# Mutating a minibinder against UspA

The target was universal stress protein UspA from the Terrabacteria group.

Target sequence: MPGIVVGIDGSPNSERALDWAMRQGAALHVPVTVITVHEVAKSYWGHIPVIGPADRPLLDNLHQAAEEMTQKVASRMGNAQPASVSIRAVDGFVVKELVDASQDADMVVVGARGGSGFARLLMGSVSSEVVQHSACPVVIVPHKR

Starting minibinder: SNPGPLVFFYDDDGLFGMFDFETGEPKLKLTPEQLEDAEELLEIFEEAPEAERRDMLVDFLRRKIEEYKQ

The two are predicted to dock like this:
Amino acid sequence: MPGIVVGIDGSPNSERALDWAMRQGAALHVPVTVITVHEVAKSYWGHIPVIGPADRPLLDNLHQAAEEMTQKVASRMGNAQPASVSIRAVDGFVVKELVDASQDADMVVVGARGGSGFARLLMGSVSSEVVQHSACPVVIVPHKR
Amino acid sequence: SNPGPLVFFYDDDGLFGMFDFETGEPKLKLTPEQLEDAEELLEIFEEAPEAERRDMLVDFLRRKIEEYKQ
């Protein structure tokens, strides 16, 4: 079930990326999958990294926030809507989740910059890594002018 | 042959640019509004580690910005 995958983190740039993805999904009449990723801060035991899971209420809150942003965007779109819209909030690494999703997508959409989960430096690295490893085209949406 | 992924960027004024990594052909002319976006993306990708697709995108952005300024 190919379609558009878009990564968001609640930032204004990610909302612009979501708006673009939703409008393209409507124009092409394909599914849109909205992914938000909670990255657990890396910890160390000696030199060995340790990753802890997000707790369940945090992931539920992220899912609700992603759903609310998506509904906000959809409310601005008039009659045309994507074939379907799915919301995923997951615990993991943002590059890995987006590259994995690219295996079964027509395109992956990301903002050029992001907030805490897509901080400016991190988002630049995410965009470059996704471009480098994606199995499908990547759309990078610039921040607002 | 299997064409490589297309990389492009888009703003709310229209399609900004598309770069085919296999052919190297540019797909977009910059507008004045898109110049700022191109310079921002160039800054972001120049900070990224060197890699084949990243290098192609950096070269594309540099060329389009240079063409605009001439």

Nothing was measured in the lab; all structures and effects on binding were predicted by a model.

## Step 1: R53V

The binder's Arg53, on helix 2, hydrogen-bonded to the target backbone at Val131, Gln132 and Ser134. With R53V, predicted binding came out weaker than for the parent, the best design so far. The variant could not be placed reliably, probably because valine has neither the reach nor the side-chain donors for those bonds.

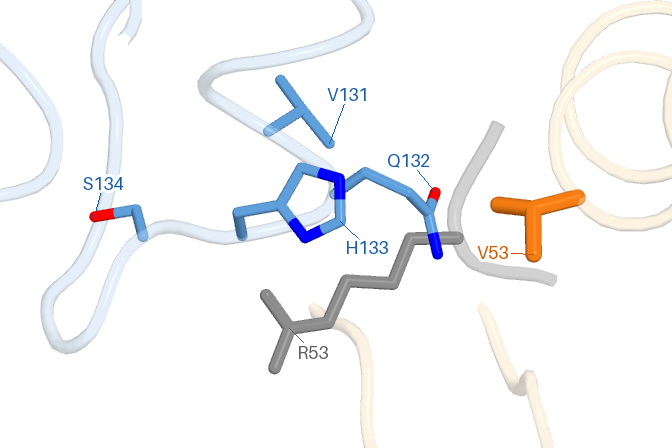
R53V laid onto the parent's pose near target Val131, Gln132 and Ser134, with the old side chain gray, the new one orange and target residues blue. Dashes in these pictures mark polar contacts in a single prediction; the text follows the consensus of the predictions, so the two can differ.

## Step 2: D11T, A48Q, R54M

Binder Asp11 grazed target Arg16 and Pro142, Ala48 grazed Ser128, and Arg54 grazed Ser128 and Gln132. The variant was predicted to be a worse binder than the parent. Its placement was uncertain, and such light contacts did not explain the loss.

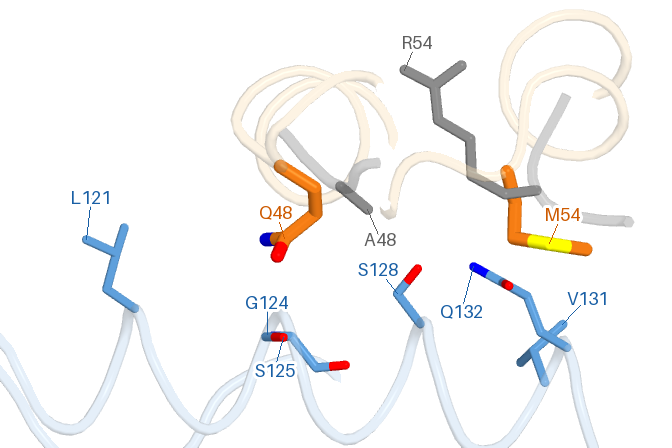
A48Q and R54M near target Ser128, Val131 and Gln132.

## Step 3: L6K

Leu6, on the binder's first strand, paired its backbone with target Val138. Modelled binding strength for L6K seemed far higher than for the parent, and the mutation was kept. Lys6 preserved the pairing, while binder Phe8, Phe16 and Glu47 gained contacts with target Pro137, Pro142 and Arg113, respectively, and some packing along the first strand was lost. Lysine may have suited a partly exposed site and let the binder settle differently.

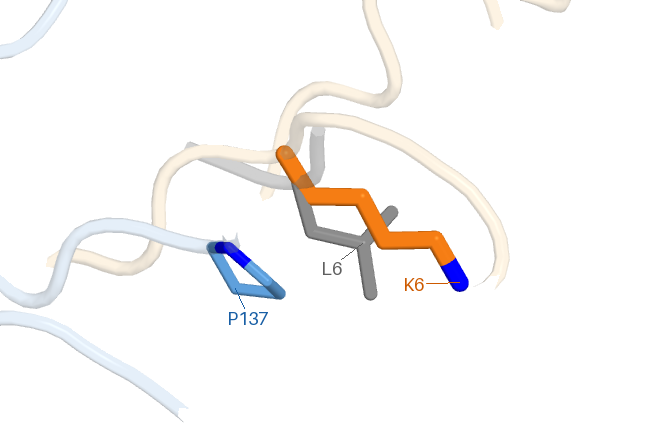
L6K beside target Pro137.

## Step 4: F9Y, E33W, A51T

Binder Phe9 lay against target Ile140 and Ala51 against Gln132, while Glu33 had no lasting contact. With these mutations, computed binding came out far weaker than for the parent. No dependable pose emerged. Burying a hydroxyl beside Ile140 could have been costly, but F9Y was not tested alone.

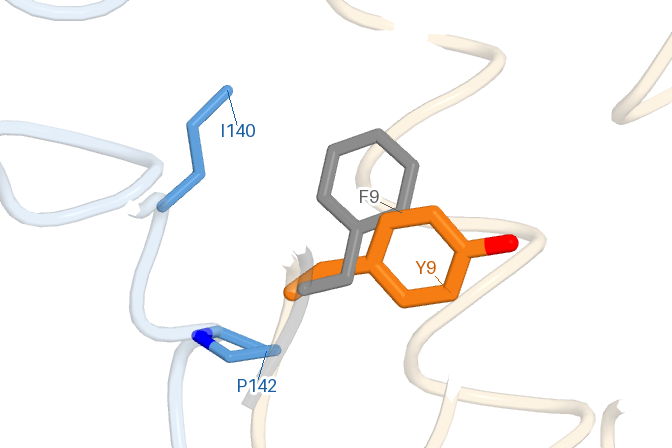
F9Y near target Ile140 and Pro142.

## Step 5: N2K, F16L, R53N

Binder Asn2 had no steady partner, Phe16 rested on target Pro142, and Arg53 held the backbone around target Gln132. The variant was modelled as a far worse binder than the parent. It lacked a convincing pose; shortening residue 53 was a plausible cause, given step 1, though the other mutations may have contributed.

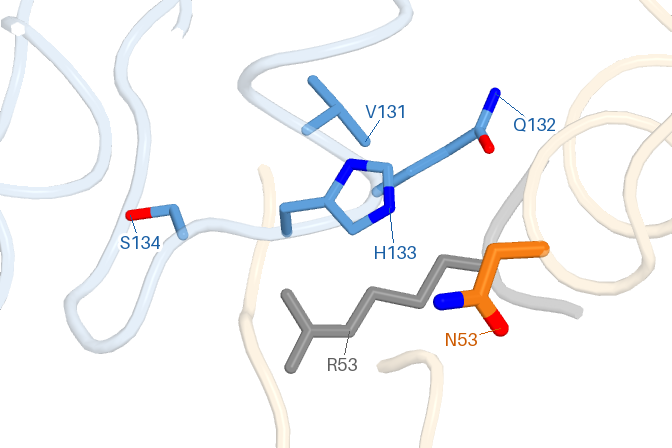
R53N near target Val131, Gln132 and Ser134.

## Step 6: P3G, A51G

In the binder's loops, Pro3 made no regular contact and Ala51 leaned on target Gln132. Predicted binding strength seemed lower than for the parent. Gly3 stayed free and Gly51 only brushed Gln132, so lost packing or looser loops may have been responsible.

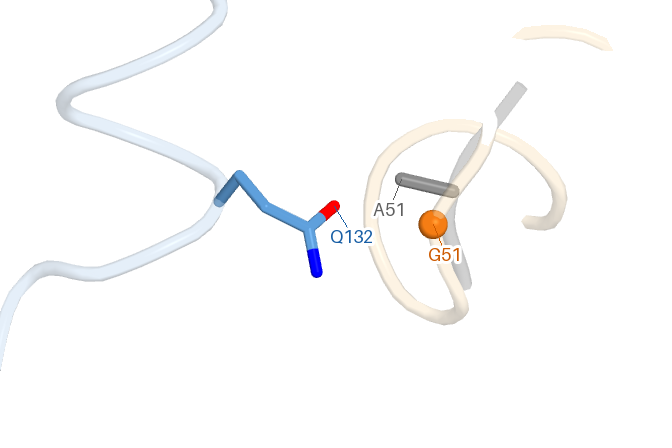
A51G beside target Gln132.

## Step 7: K27F, A51G

Lys27, on the binder's third strand, had no steady target contact, and Ala51 still met target Gln132. With K27F and A51G, predicted binding came out stronger than for the parent, and both were carried forward. Phe27 found no partner and Gly51 only grazed Gln132, but binder Pro3 and Val7 now reached target Pro137 and Val131. Comparison with step 6 suggested an indirect benefit from Phe27, although the two variants also differed at position 3.

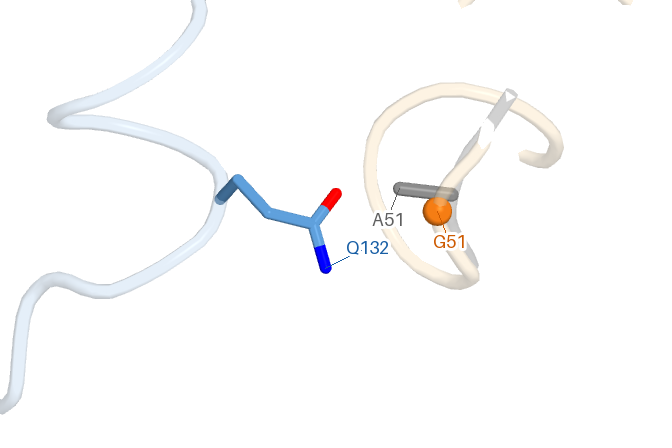
A51G next to target Gln132.

## Step 8: P3G, F8L

Binder Pro3 and Phe8 both touched target Pro137; Phe8 also covered Val139 and paired with the backbone of Val138 and Ile140. The variant was predicted to be a better binder than the parent, and replaced it. Leu8 retained the pairing and the Val139 contact, while both positions let go of Pro137. An aromatic ring thus appeared unnecessary at position 8, though neither mutation could be credited alone.

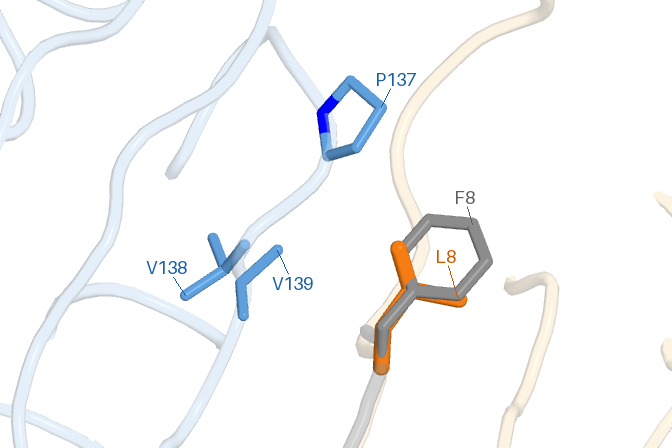
F8L against target Pro137, Val138 and Val139.

## Step 9: G4P, M18E

The binder's loop residue Gly4 skimmed target Pro137, and Met18, on strand 2, had no stable target contact. Computed binding strength seemed lower than for the parent. Neither new residue engaged the target, and the contacts offered little explanation.

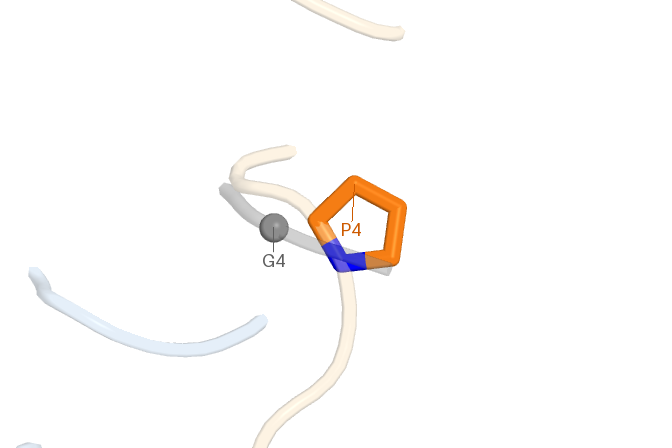
G4P, with no target residue close enough to draw.

## Step 10: Y10R

Tyr10, on the binder's first strand, packed against target Trp20 and Val139 and paired with the Ile140 backbone. With Y10R, predicted binding came out far weaker than for the parent. Arginine kept the same partners, so the difference probably lay in chemistry: a flexible, charged side chain covers a hydrophobic patch less favorably than a ring.

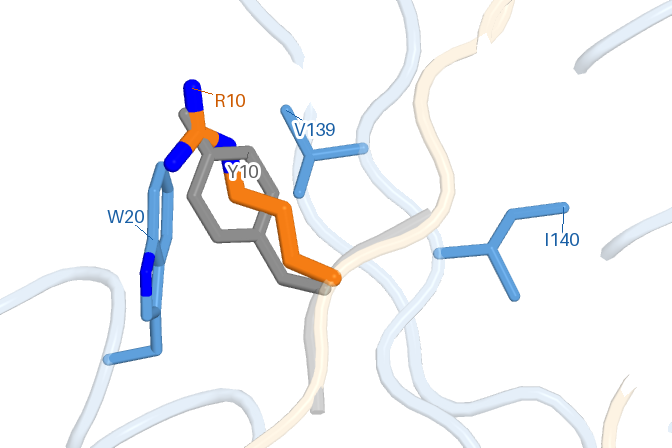
Y10R near target Trp20, Val139 and Ile140.

## Step 11: K6L, Y10L

Binder Lys6 touched target Pro137 and paired with Val138, while Tyr10 covered target Trp20 and Val139. The variant was computed to be a far worse binder than the parent. The pose shifted: Leu10 now paired with Val138 and touched target Val131, and Leu6 lay loosely by target Ile140 and Pro142. The original residues may together have fixed the strand's alignment.

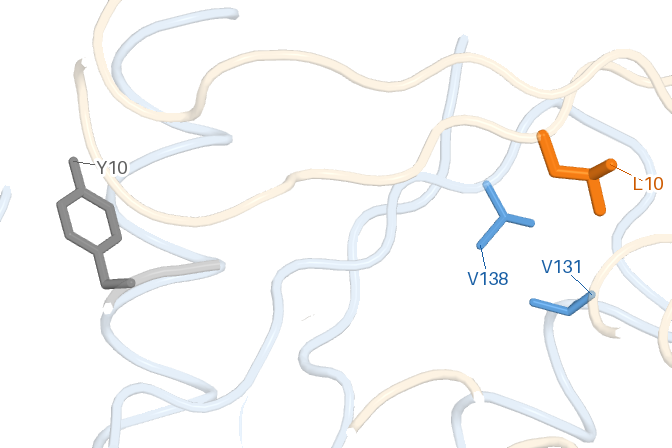
Y10L near target Val131 and Val138, with the old binder laid onto the new pose.

## Step 12: N2L, I44H

Binder Asn2 bonded to the backbone of target Asp106 and touched Pro137; Ile44, on helix 1, sat against target Ala112 and Arg113. Modelled binding strength seemed lower than for the parent. Leu2 lost the bond, whereas His44 hydrogen-bonded to target Ala112, Gly124 and Ser127. Those new bonds may not have repaid the lost contacts or the cost of burying a polar ring.

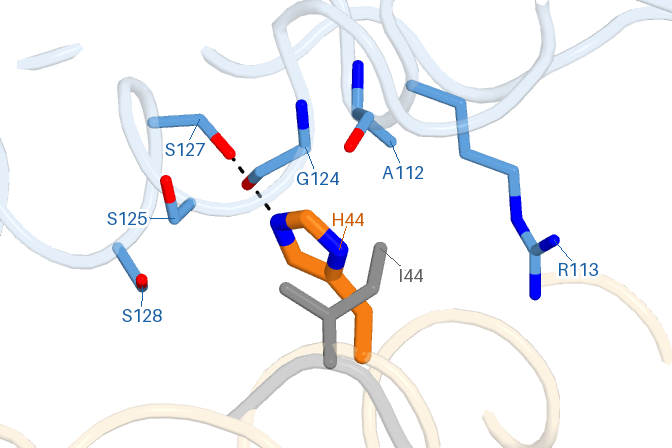
I44H among target Ala112, Arg113, Gly124 and Ser127.

## Step 13: K6I, R53Y

Binder Lys6 lay along target Pro137 and Val138, and Arg53 bonded to the target backbone at Val131, Gln132 and Ser134. With K6I and R53Y, predicted binding came out far weaker than for the parent. Ile6 kept lysine's contacts, but Tyr53 merely rested on Gln132. The missing hydrogen bonds probably mattered, and so might the loss of lysine.

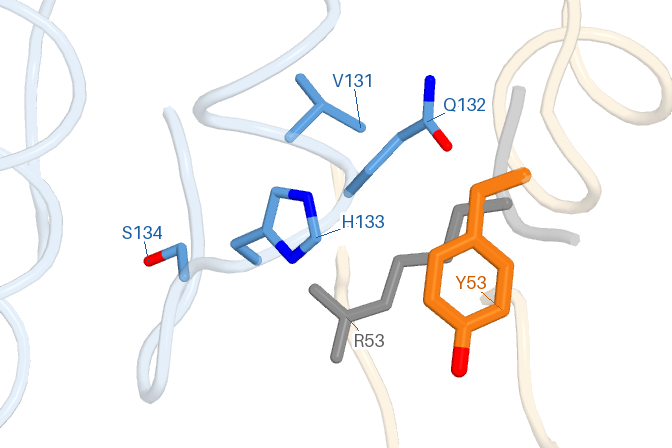
R53Y near target Val131, Gln132 and Ser134.

## Step 14: Q34R, L57V, R63E

The binder's Gln34, on helix 1, and Leu57 and Arg63, on helix 2, made no persistent target contacts. The variant was predicted to be a better binder and became the parent. The new residues also stayed off the target; binder Pro49 gained a contact with target Glu129, and Arg53 lost its bond to the Gln132 backbone. Altered helix packing or surface charge might have helped, but the contacts did not settle the cause.

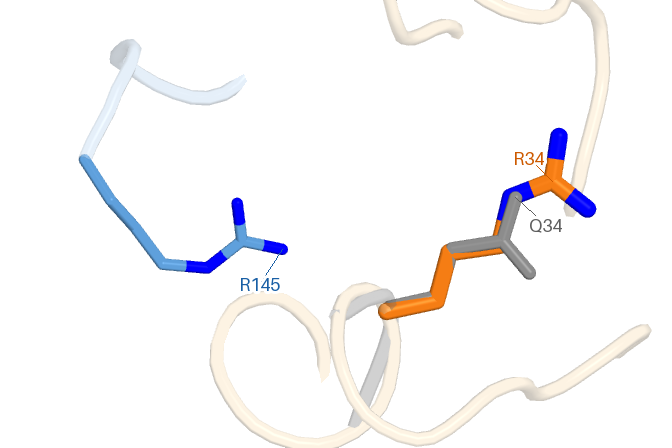
Q34R with target Arg145.

## Step 15: F16Y, R54Y

Binder Phe16, on strand 2, rested on target Pro142, and the backbone of Arg54 bonded to target Gln132. Predicted binding strength seemed far lower than for the parent. Tyr54 added contacts with target Ser128, Glu129 and Gln132, but Tyr16 left Pro142, and binder residues 7 to 9 lost contacts with target Ile140. Loosening the paired strand likely outweighed the additions.

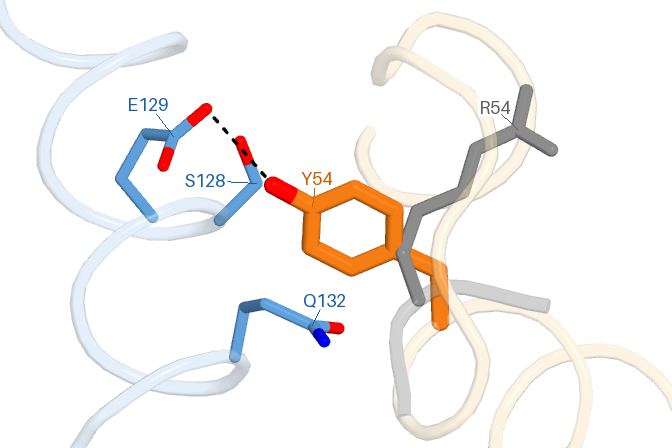
R54Y beside target Ser128, Glu129 and Gln132.

## Step 16: I44V, E47Q, E52V

Binder Ile44 touched target Ala112 and Arg113, Glu47 formed a salt bridge with Arg113, and Glu52 brushed target Gln132. With these mutations, computed binding came out about equal to the parent, which was retained. Val44 still met Arg113, Gln47 hardly did, and Val52 remained marginal; binder Asp12 also lost its bridge to target Lys144. Both salt bridges appeared expendable.

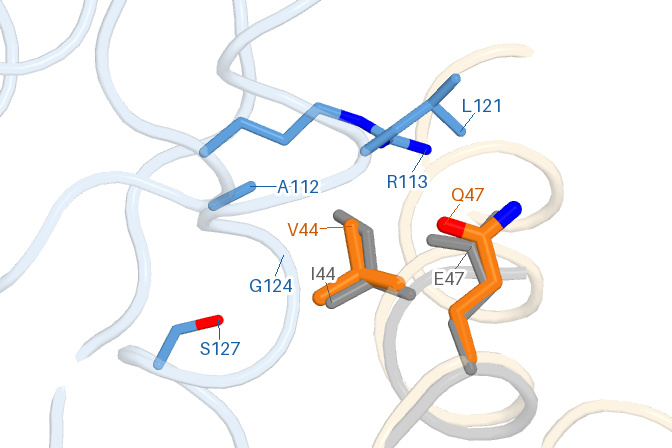
I44V and E47Q near target Ala112 and Arg113.

## Step 17: L8H, F45L

Binder Leu8 covered target Val139 from the paired strand, and Phe45, on helix 1, nestled among target Ser128, Val131 and Ile140. The variant was modelled as a far worse binder than the parent. It had no trustworthy pose. Either added polarity at position 8 or lost bulk at position 45 could have spoiled the hydrophobic packing.

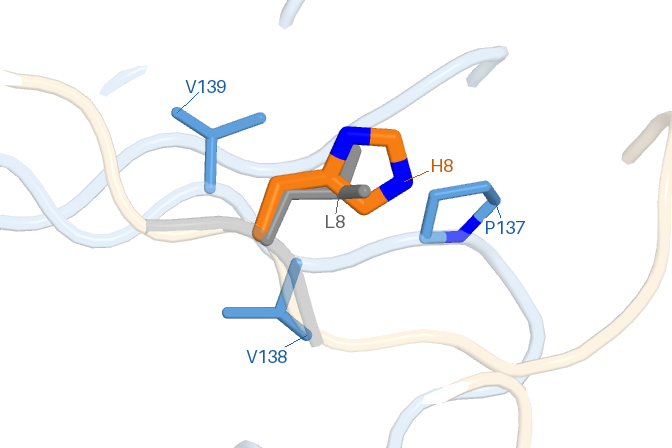
L8H near target Pro137, Val138 and Val139.

## Step 18: K6Y

The binder's Lys6 lay against target Pro137 and paired with Val138. Predicted binding strength for K6Y seemed far lower than for the parent. Tyr6 made the same contacts, so they did not explain the drop. Together with step 3, the result suggested that lysine's charge or flexibility mattered here.

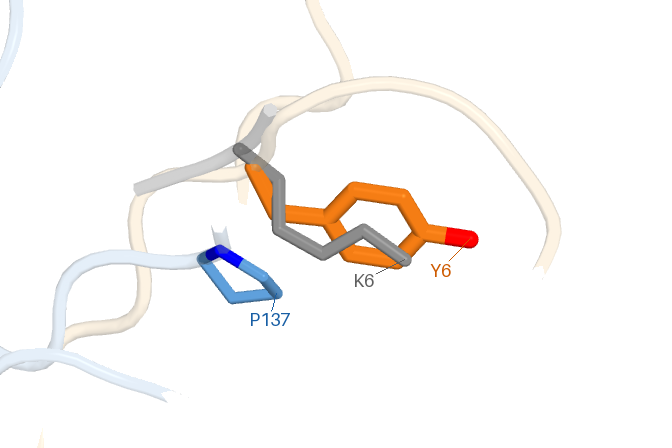
K6Y beside target Pro137.

## Step 19: G4P, L28M, E47A

Binder Gly4 skimmed target Pro137, Leu28 on strand 3 had no steady partner, and Glu47 bridged to target Arg113. With these mutations, predicted binding came out about equal to the parent, and they were not kept. Pro4 still skimmed Pro137, Met28 and Ala47 stayed off the target, and binder Glu40 gained a bridge to target Arg145. Glu47 again looked dispensable, perhaps with some compensation from the new bridge.

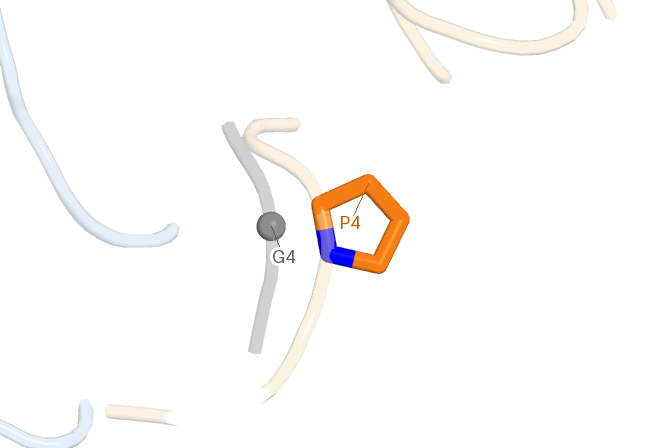
G4P, with no target residue near enough to show.

## What this target wants from a binder

The best design came from step 14 and was predicted to bind far better than the start. It carried P3G, L6K, F8L, K27F, Q34R, A51G, L57V and R63E.

Final sequence: SNGGPKVLFYDDDGLFGMFDFETGEPFLKLTPERLEDAEELLEIFEEAPEGERRDMVVDFLREKIEEYKQ

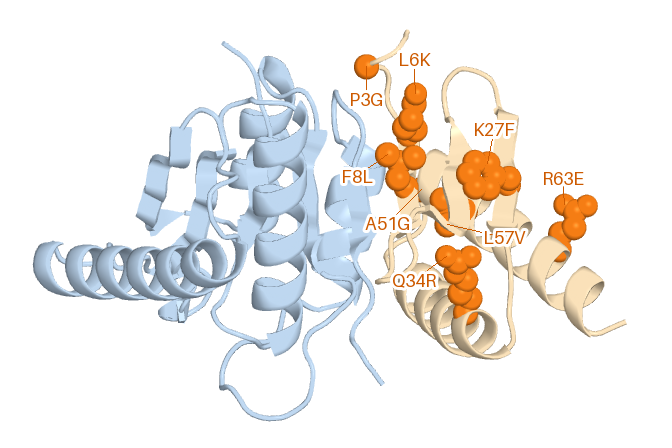
The final complex, with the target pale blue, the binder pale orange and side chains that differ from the start as orange spheres.

The predictions favored a binder strand, residues 6 to 10, paired with target Val138 and Ile140. Position 6 preferred lysine to leucine or tyrosine, leucine sufficed at 8, and position 10 preferred tyrosine to arginine against target Trp20 and Val139. Around this strand, the binder's hydrophobic Val7, Phe9, Phe16, Phe21 and Phe45 covered target Val131, Ile140 and Pro142.

Among polar contacts, the predictions favored keeping binder Arg53 bonded to the backbone at the end of the target helix. The acidic binder residues Asp12, Glu36, Asp37 and Glu40 faced target Arg16, Arg113, Lys144 and Arg145, although none was mutated, and Glu47 could be spared.

The models disfavored replacing Lys6, Tyr10 or Arg53. Variants with more polar residues at 8, 9, 16 or 44 also fared worse, though always alongside other mutations. Extra contacts did not guarantee stronger predicted binding, and some gains came from mutations off the interface.